Mutating a nanobody against a bacterial YdhG-like domain-containing protein

The target is a bacterial YdhG-like domain-containing protein: MTSSPLPDIVVPAYDKYPAAIREKLLNLREMILDTAASIPAVGPIEEALKWGQPSFLTAKSKSGTTIRIDQVRENQGQYALYVHCQTNLLDQFRELYPTEFTYSGNRAILFNEKDNLATHALQHCISLALTYHLKKKQL

The starting nanobody, numbered sequentially along its chain, is: QVQLVESGGGLVQPGGSLRLSCAASRSISDFFFMGWYRQAPGKERESVASHVRYLGPAYADSVKGRFTISRDNAKNTVYLQMNSLKPEDTAVYYCTTHLEGSTEFSWGQGTQVTVSS

Predicted complex (target, then binder):
């Protein structure tokens, strides 16, 4: 698995996280980038900060909706993956993976740094977000 | 909406094998996701095996090395080969699918697998 260089624009956000949380968020970043790279329609990912949060955009292809990741400051050791609140993605995640993740509202999957990740389930959820706007009408 | 019908369940002794089939009402080459789930009495439904386009197959730790998901496009059928069956594999098995970019999932009605000595 090839590590992608961290863009200068997002470095300050990652530098501010506690070390254990930074490690988990960087792992999540690699998972998002690897999933995107495996799906031809997604194309290149633009990384940016939105509200200080590392964010992943399908800016060229426009295939998906923005993914954001961050620590959860209210609970030490907790971090999250966020999707756009106007989507129904979390309803889809709950239908597919009712026991694999903890969900918050209509926008967040919550993780604890001590938990093992259901990696393939999470990659599937990421793929749904990255392809959210694809409309493939095959005739 | 895709209609899915599971078959191939039954009663089998521990260590035995079964192949489950999931027949689809449309071409399975259109599926972005094909999954097998199971639910035992009094438990939550759990993912067993899946194939996500571009990401490949995945298996629950409890079945890894024993179960294999596969497909036959000509028959519009997804399979779950289950080997070295254990009593804890006893459940109703469901298949499910969704198309690329779809927000709708299709579920079959399930097929019972019972592993008992």
């Amino acid at each position: 698995m090839t590590s992608s260089p961290l863009p200068d624009i997002v470095v300050p956000a990652y530098d501010k996280y506690p070390a254990a949380i930074r490690e988990k968020l960087l792992n999540l970043r690699e998972m998002i980038l690897d999933t995107a790279a495996s799906i031809p329609a997604v194309g290149p990912i633009e990384e940016a900060l939105k509200w200080g949060q590392p964010s992943f955009l399908t800016a060229k292809s426009k295939s998906g909706t923005t993914i954001r990741i961050d620590q959860v400051r209210e609970n030490q050791g907790q971090y999250a993956l966020y999707v756009h609140c106007q989507t129904n993605l979390l309803d889809q995640f709950r239908e597919l993976y009712p026991t694999e993740f903890t969900y918050s509202g209509n926008r967040a999957i919550l993780f604890n740094e001590k938990d093992n990740l259901a990696t393939h389930a999470l990659q599937h959820c990421i793929s749904l977000a990255l392809t959210y706007h694809l409309k493939k009408k095959q005739l | 909406q895709v209609q899915l019908v599971e078959s191939g369940g039954g009663l089998v002794q521990p260590g035995g094998s079964l192949r489950l089939s999931c027949a689809a009402s449309r071409s399975i080459s259109d599926f972005f996701f094909m999954g097998w789930y199971r639910q035992a009495p009094g438990k939550e439904r759990e993912s067993v095996a899946s194939h996500v386009r571009y990401l490949g197959p995945a298996y629950a730790d409890s079945v890894k090395g024993r179960f294999t998901i596969s497909r036959d496009n000509a028959k519009n059928t997804v399979y779950l080969q289950m080997n070295s069956l254990k009593p804890e594999d006893t459940a109703v098995y469901y298949c499910t699918t969704h198309l690329e970019g779809s927000t709708e999932f299709s579920w079959g009605q399930g097929t019972q697998v019972t592993v008992s000595s």

All structures and mutation effects here are inferred from computation rather than measured.

The first design combines F32L in the binder's CDR1 with Y54F in CDR2. F32 rests against target S127, and Y54 against target S38, I39 and P40. The predicted consequence is weaker binding, so the starting sequence remains the parent. L32 finds no stable partner and F54 loses target S38, while binder H98 loses its hydrogen bond to target H124. Reduced packing may be the cause, but neither mutation can be singled out.

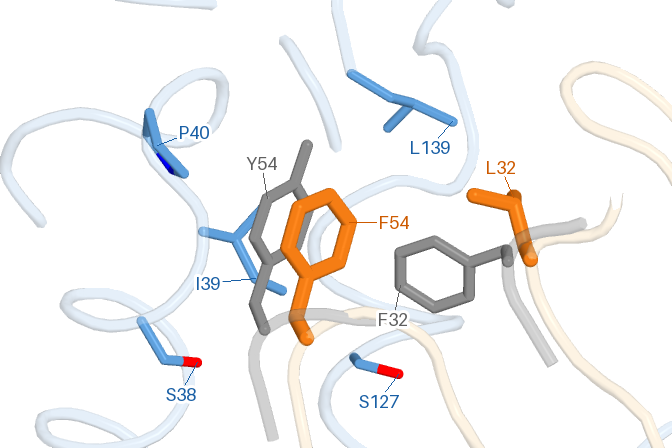
Y54F and F32L near target S38, I39, P40 and S127, with old side chains gray, new ones orange and target residues blue. Only one of the repeated predictions is pictured each time, with dashes for its possible hydrogen bonds; only those that persist from model to model count as bonds in the text.

A58S adds a hydroxyl to a CDR2 residue that touches target H120. The variant is predicted to keep its affinity, and the parent stays. S58 still meets H120, and the hydroxyl apparently adds little.

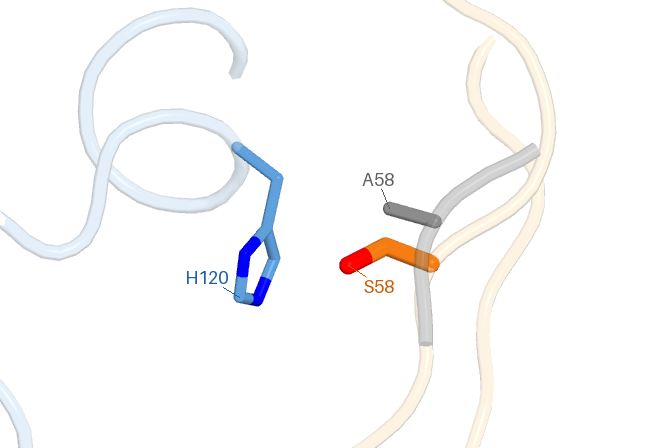
A58S beside target H120.

F33I and F105I replace aromatic rings with branched side chains. F33, in CDR1, lies against target L96 and H124, and F105, in CDR3, against target Q92, E95 and L96. This design is expected to bind far more poorly than the parent and is dropped. It cannot be placed reliably on the target. One or both rings probably help seat the binder on these helices.

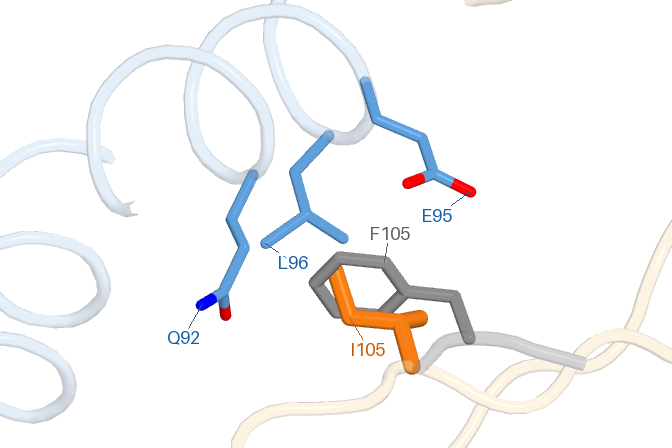
F105I with target Q92, E95 and L96.

The next design pairs F33M with V52N in CDR2. Both original residues touch target H124, and F33 also reaches target L96. The bottom line is much poorer predicted binding, and neither mutation is kept. M33 holds H124 but loses L96, while N52 trades packing against H124 for a hydrogen bond to target S127. That bond seems a poor substitute for nonpolar contact, though either mutation could be responsible.

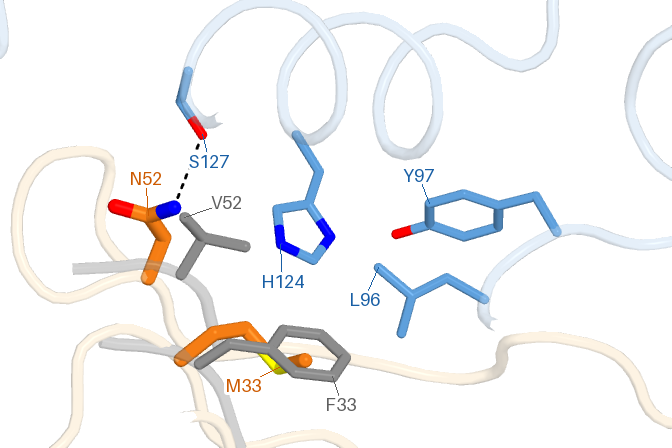
F33M and V52N among target L96, Y97, H124 and S127.

A58N puts an amide in place of the methyl group next to target H120. Modelled binding holds, leaving the parent unchanged. N58 keeps the H120 contact, and a salt bridge appears between binder D30 and target K137 without evident benefit. Position 58 seems to tolerate small polar residues.

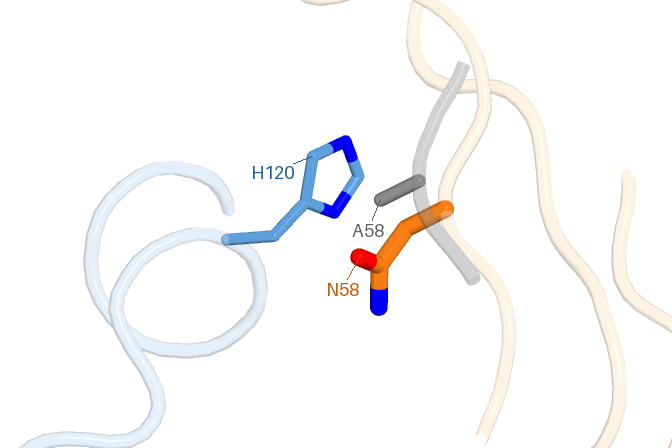
A58N beside target H120.

F33W enlarges the ring that meets target L96 and H124, and comes with A58S beside target H120. The variant loses much of its predicted affinity and is discarded. The contacts do not explain this: both positions keep their partners, and W33 even hydrogen-bonds to H124. Since A58S alone is neutral, tryptophan is the likely cause, perhaps through its bulk.

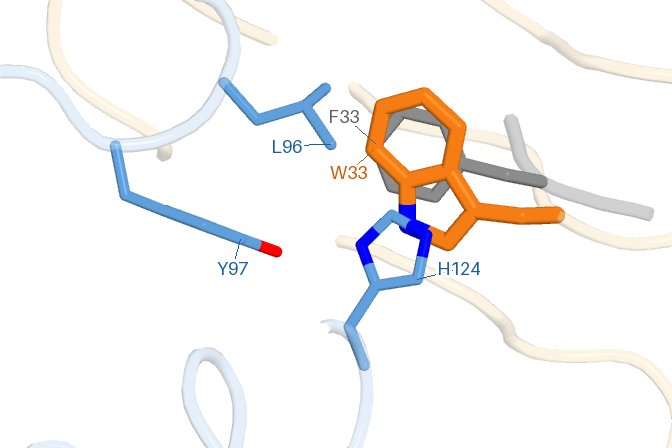
F33W with target L96, Y97 and H124.

E100L replaces a glutamate in the binder's CDR3 that only grazes target A41 and L134. This is predicted to be a better binder, and it becomes the parent. L100 settles against target L134 and L139, nonpolar neighbors that plausibly suit leucine better than a carboxylate. The gain comes even though binder H98 loses its hydrogen bond to target H124.

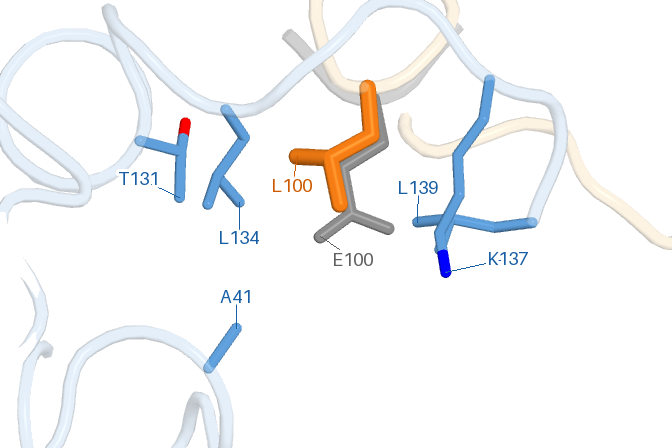
Binder E100L near target A41, L134 and L139.

On the new parent, F33L alone changes the ring against target L96 and H124. The verdict is far poorer computed binding, so F33 stays. L33 reaches H124 but no longer L96. Taken with the tryptophan result, this suggests that the site needs the size and flat shape of phenylalanine as well as its hydrophobicity.

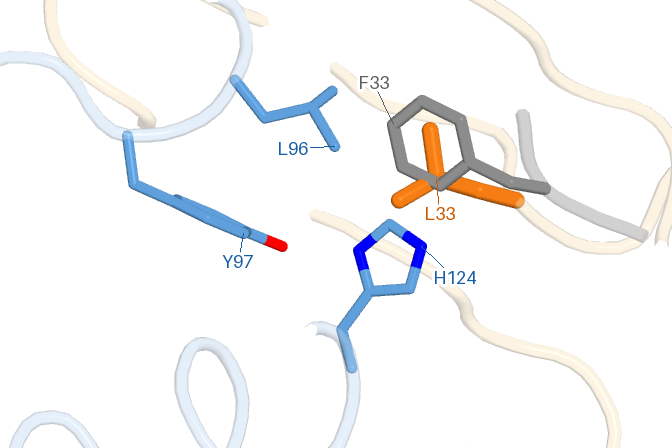
F33L with target L96, Y97 and H124.

T103S removes a methyl group from a CDR3 residue whose backbone hydrogen-bonds to target N88. Predicted binding is about the same, and the mutation is not taken up. S103 only brushes target N88 and Q92, so that hydrogen bond may contribute little.

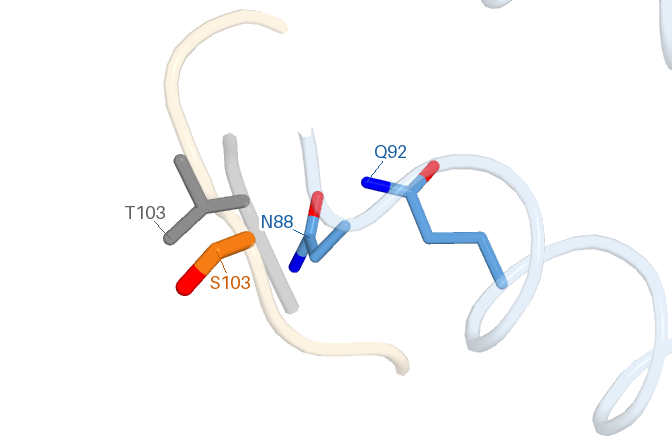
T103S near target N88 and Q92.

S29I alters a CDR1 residue with no lasting target contact. The variant retains its modelled affinity, and the parent stands. I29 finds no partner either, which probably leaves its added nonpolar surface unused. The hydrogen bond from binder H98 to target H124 returns, to no apparent advantage.

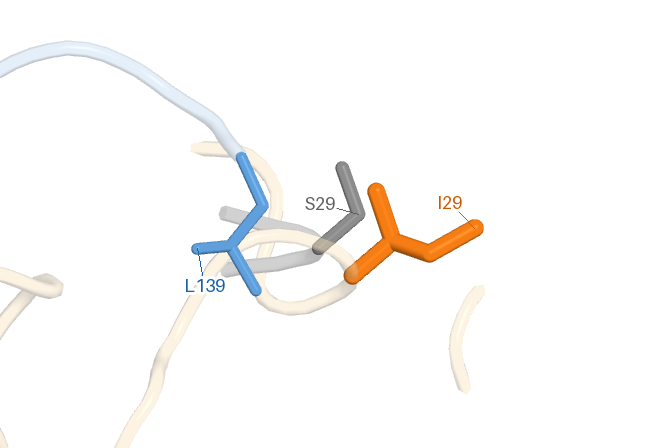
S29I shown with target L139.

F33V puts a short, branched side chain where the ring contacts target L96 and H124. The design is expected to be a far poorer binder than the parent and is set aside. No reliable bound arrangement emerges, as with the earlier design containing isoleucine here. Valine probably cannot fill the space that phenylalanine occupies.

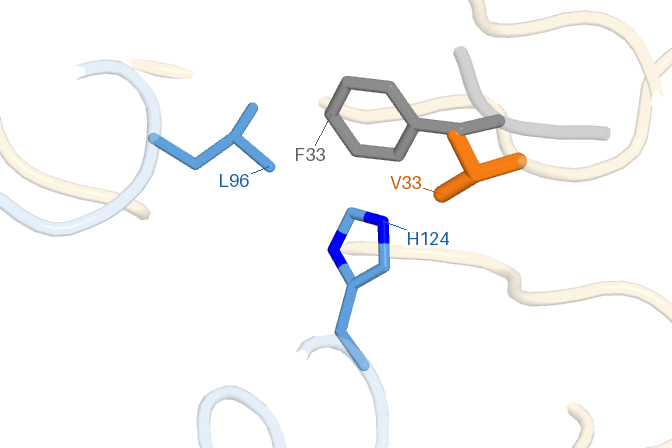
F33V with target L96 and H124.

H98Q and E104R both change CDR3. In the parent, H98 makes only glancing contact with target Q92 and L128, and E104 has no consistent partner. The upshot is improved predicted binding, and both mutations join E100L in the parent. Q98 hydrogen-bonds to target Q92, while R104 makes no stable contact. Binder F32 also gains target L128 and binder L100 gains target K136, though binder Y54 loses target S38. The amide's hydrogen bond is a plausible contributor, but its effect cannot be separated from the charge reversal at 104.

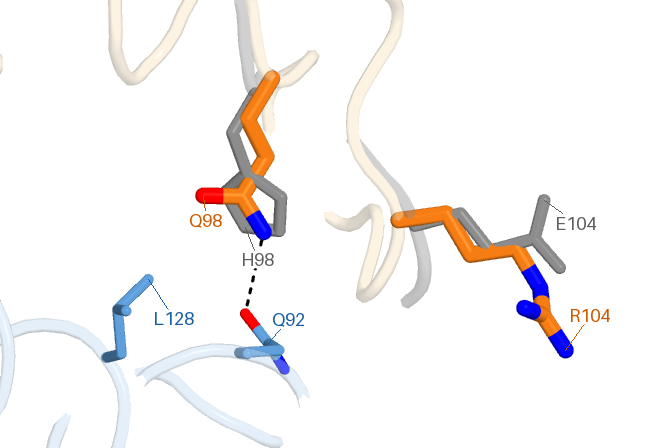
H98Q and E104R, with target Q92 and L128.

Y54L and A58Y remove one CDR2 ring and add another. Y54 lies against target I39 and P40, and A58 against target H120. Computed binding worsens sharply, and the parent is retained. L54 keeps I39 but loses P40, while Y58 still touches H120. Binder S47 and L55 also lose target Y97 and T35, respectively. The missing ring at 54, the extra bulk at 58, or both may disturb how this face sits.

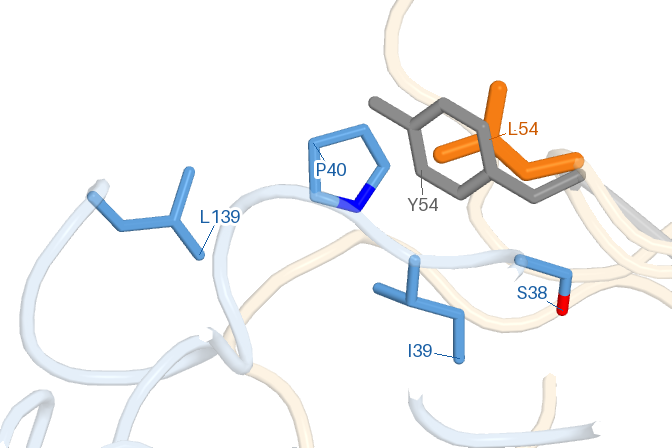
Y54L near target S38, I39 and P40.

R26K changes a CDR1 arginine whose positive charge lies close to that of target K136. The variant's predicted affinity is about unchanged, so R26 stays. K26 has no steady partner, and binder D30 stops packing against K136. Any relief from repulsion may be small or offset by that loss.

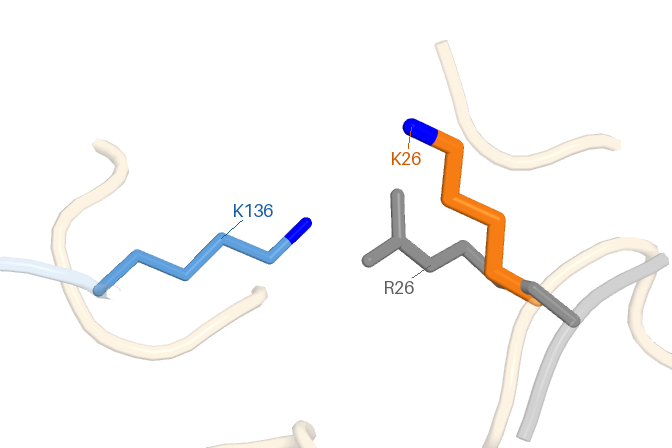
R26K near target K136.

G101R gives a long, charged side chain to a CDR3 position that skims target L134, K135, K136 and L139. The design is predicted to bind better than the parent, and the mutation is kept. R101 itself touches the target only lightly, but binder F32 and Q98 now pack against target K135, and binder S102 forms a backbone-to-backbone hydrogen bond with it. Target K136 is no longer close to binder R26, though it also loses its salt bridge to binder D30. The benefit therefore seems indirect, perhaps because replacing a flexible glycine favors a loop shape that fits the target's C-terminal end.

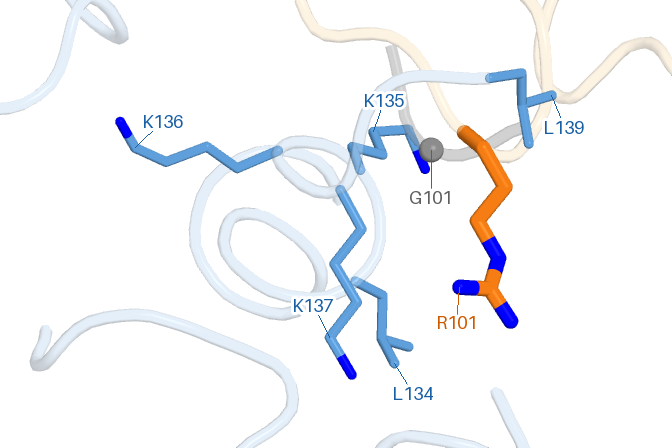
G101R near target L134, K135, K136, K137 and L139.

The best design carries E100L, H98Q, E104R and G101R, and is predicted to bind far better than the start, with a confidently modelled interface: QVQLVESGGGLVQPGGSLRLSCAASRSISDFFFMGWYRQAPGKERESVASHVRYLGPAYADSVKGRFTISRDNAKNTVYLQMNSLKPEDTAVYYCTTQLLRSTRFSWGQGTQVTVSS

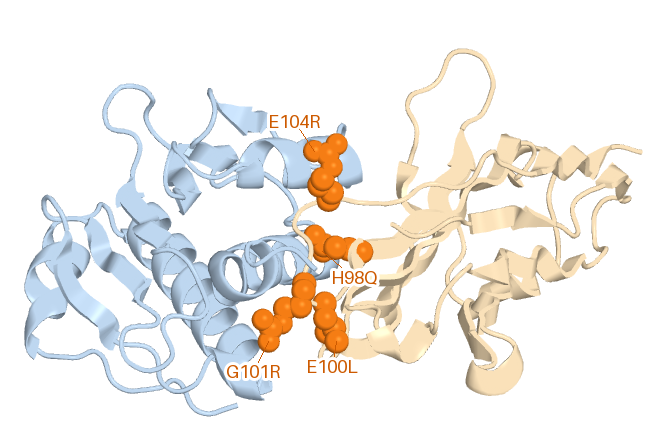
The final complex, with the target pale blue, the binder pale orange and the mutated side chains as orange spheres.

Against this target, the predictions favor an aromatic core in the binder: F33 on target L96 and H124, F105 on target Q92, E95 and L96, and framework Y37 and W107 hydrogen-bonding to the target's L96 backbone and E95, respectively. The evidence is strongest for phenylalanine at 33, where every design with a replacement fares far worse. Around this core, binder F32, V52 and Y54 are best retained, although they, like F105, are only changed in pairs. Small residues suit position 58.

The predicted gains lie in CDR3: glutamine at 98 reaching target Q92, accompanied by arginine at 104; arginine rather than glycine at 101; and leucine rather than glutamate at 100, although L100 is not among the final design's main contacts. The predictions argue against trading the interface's rings for aliphatic side chains, enlarging the ring at 33, or assuming that a new hydrogen bond or salt bridge must help.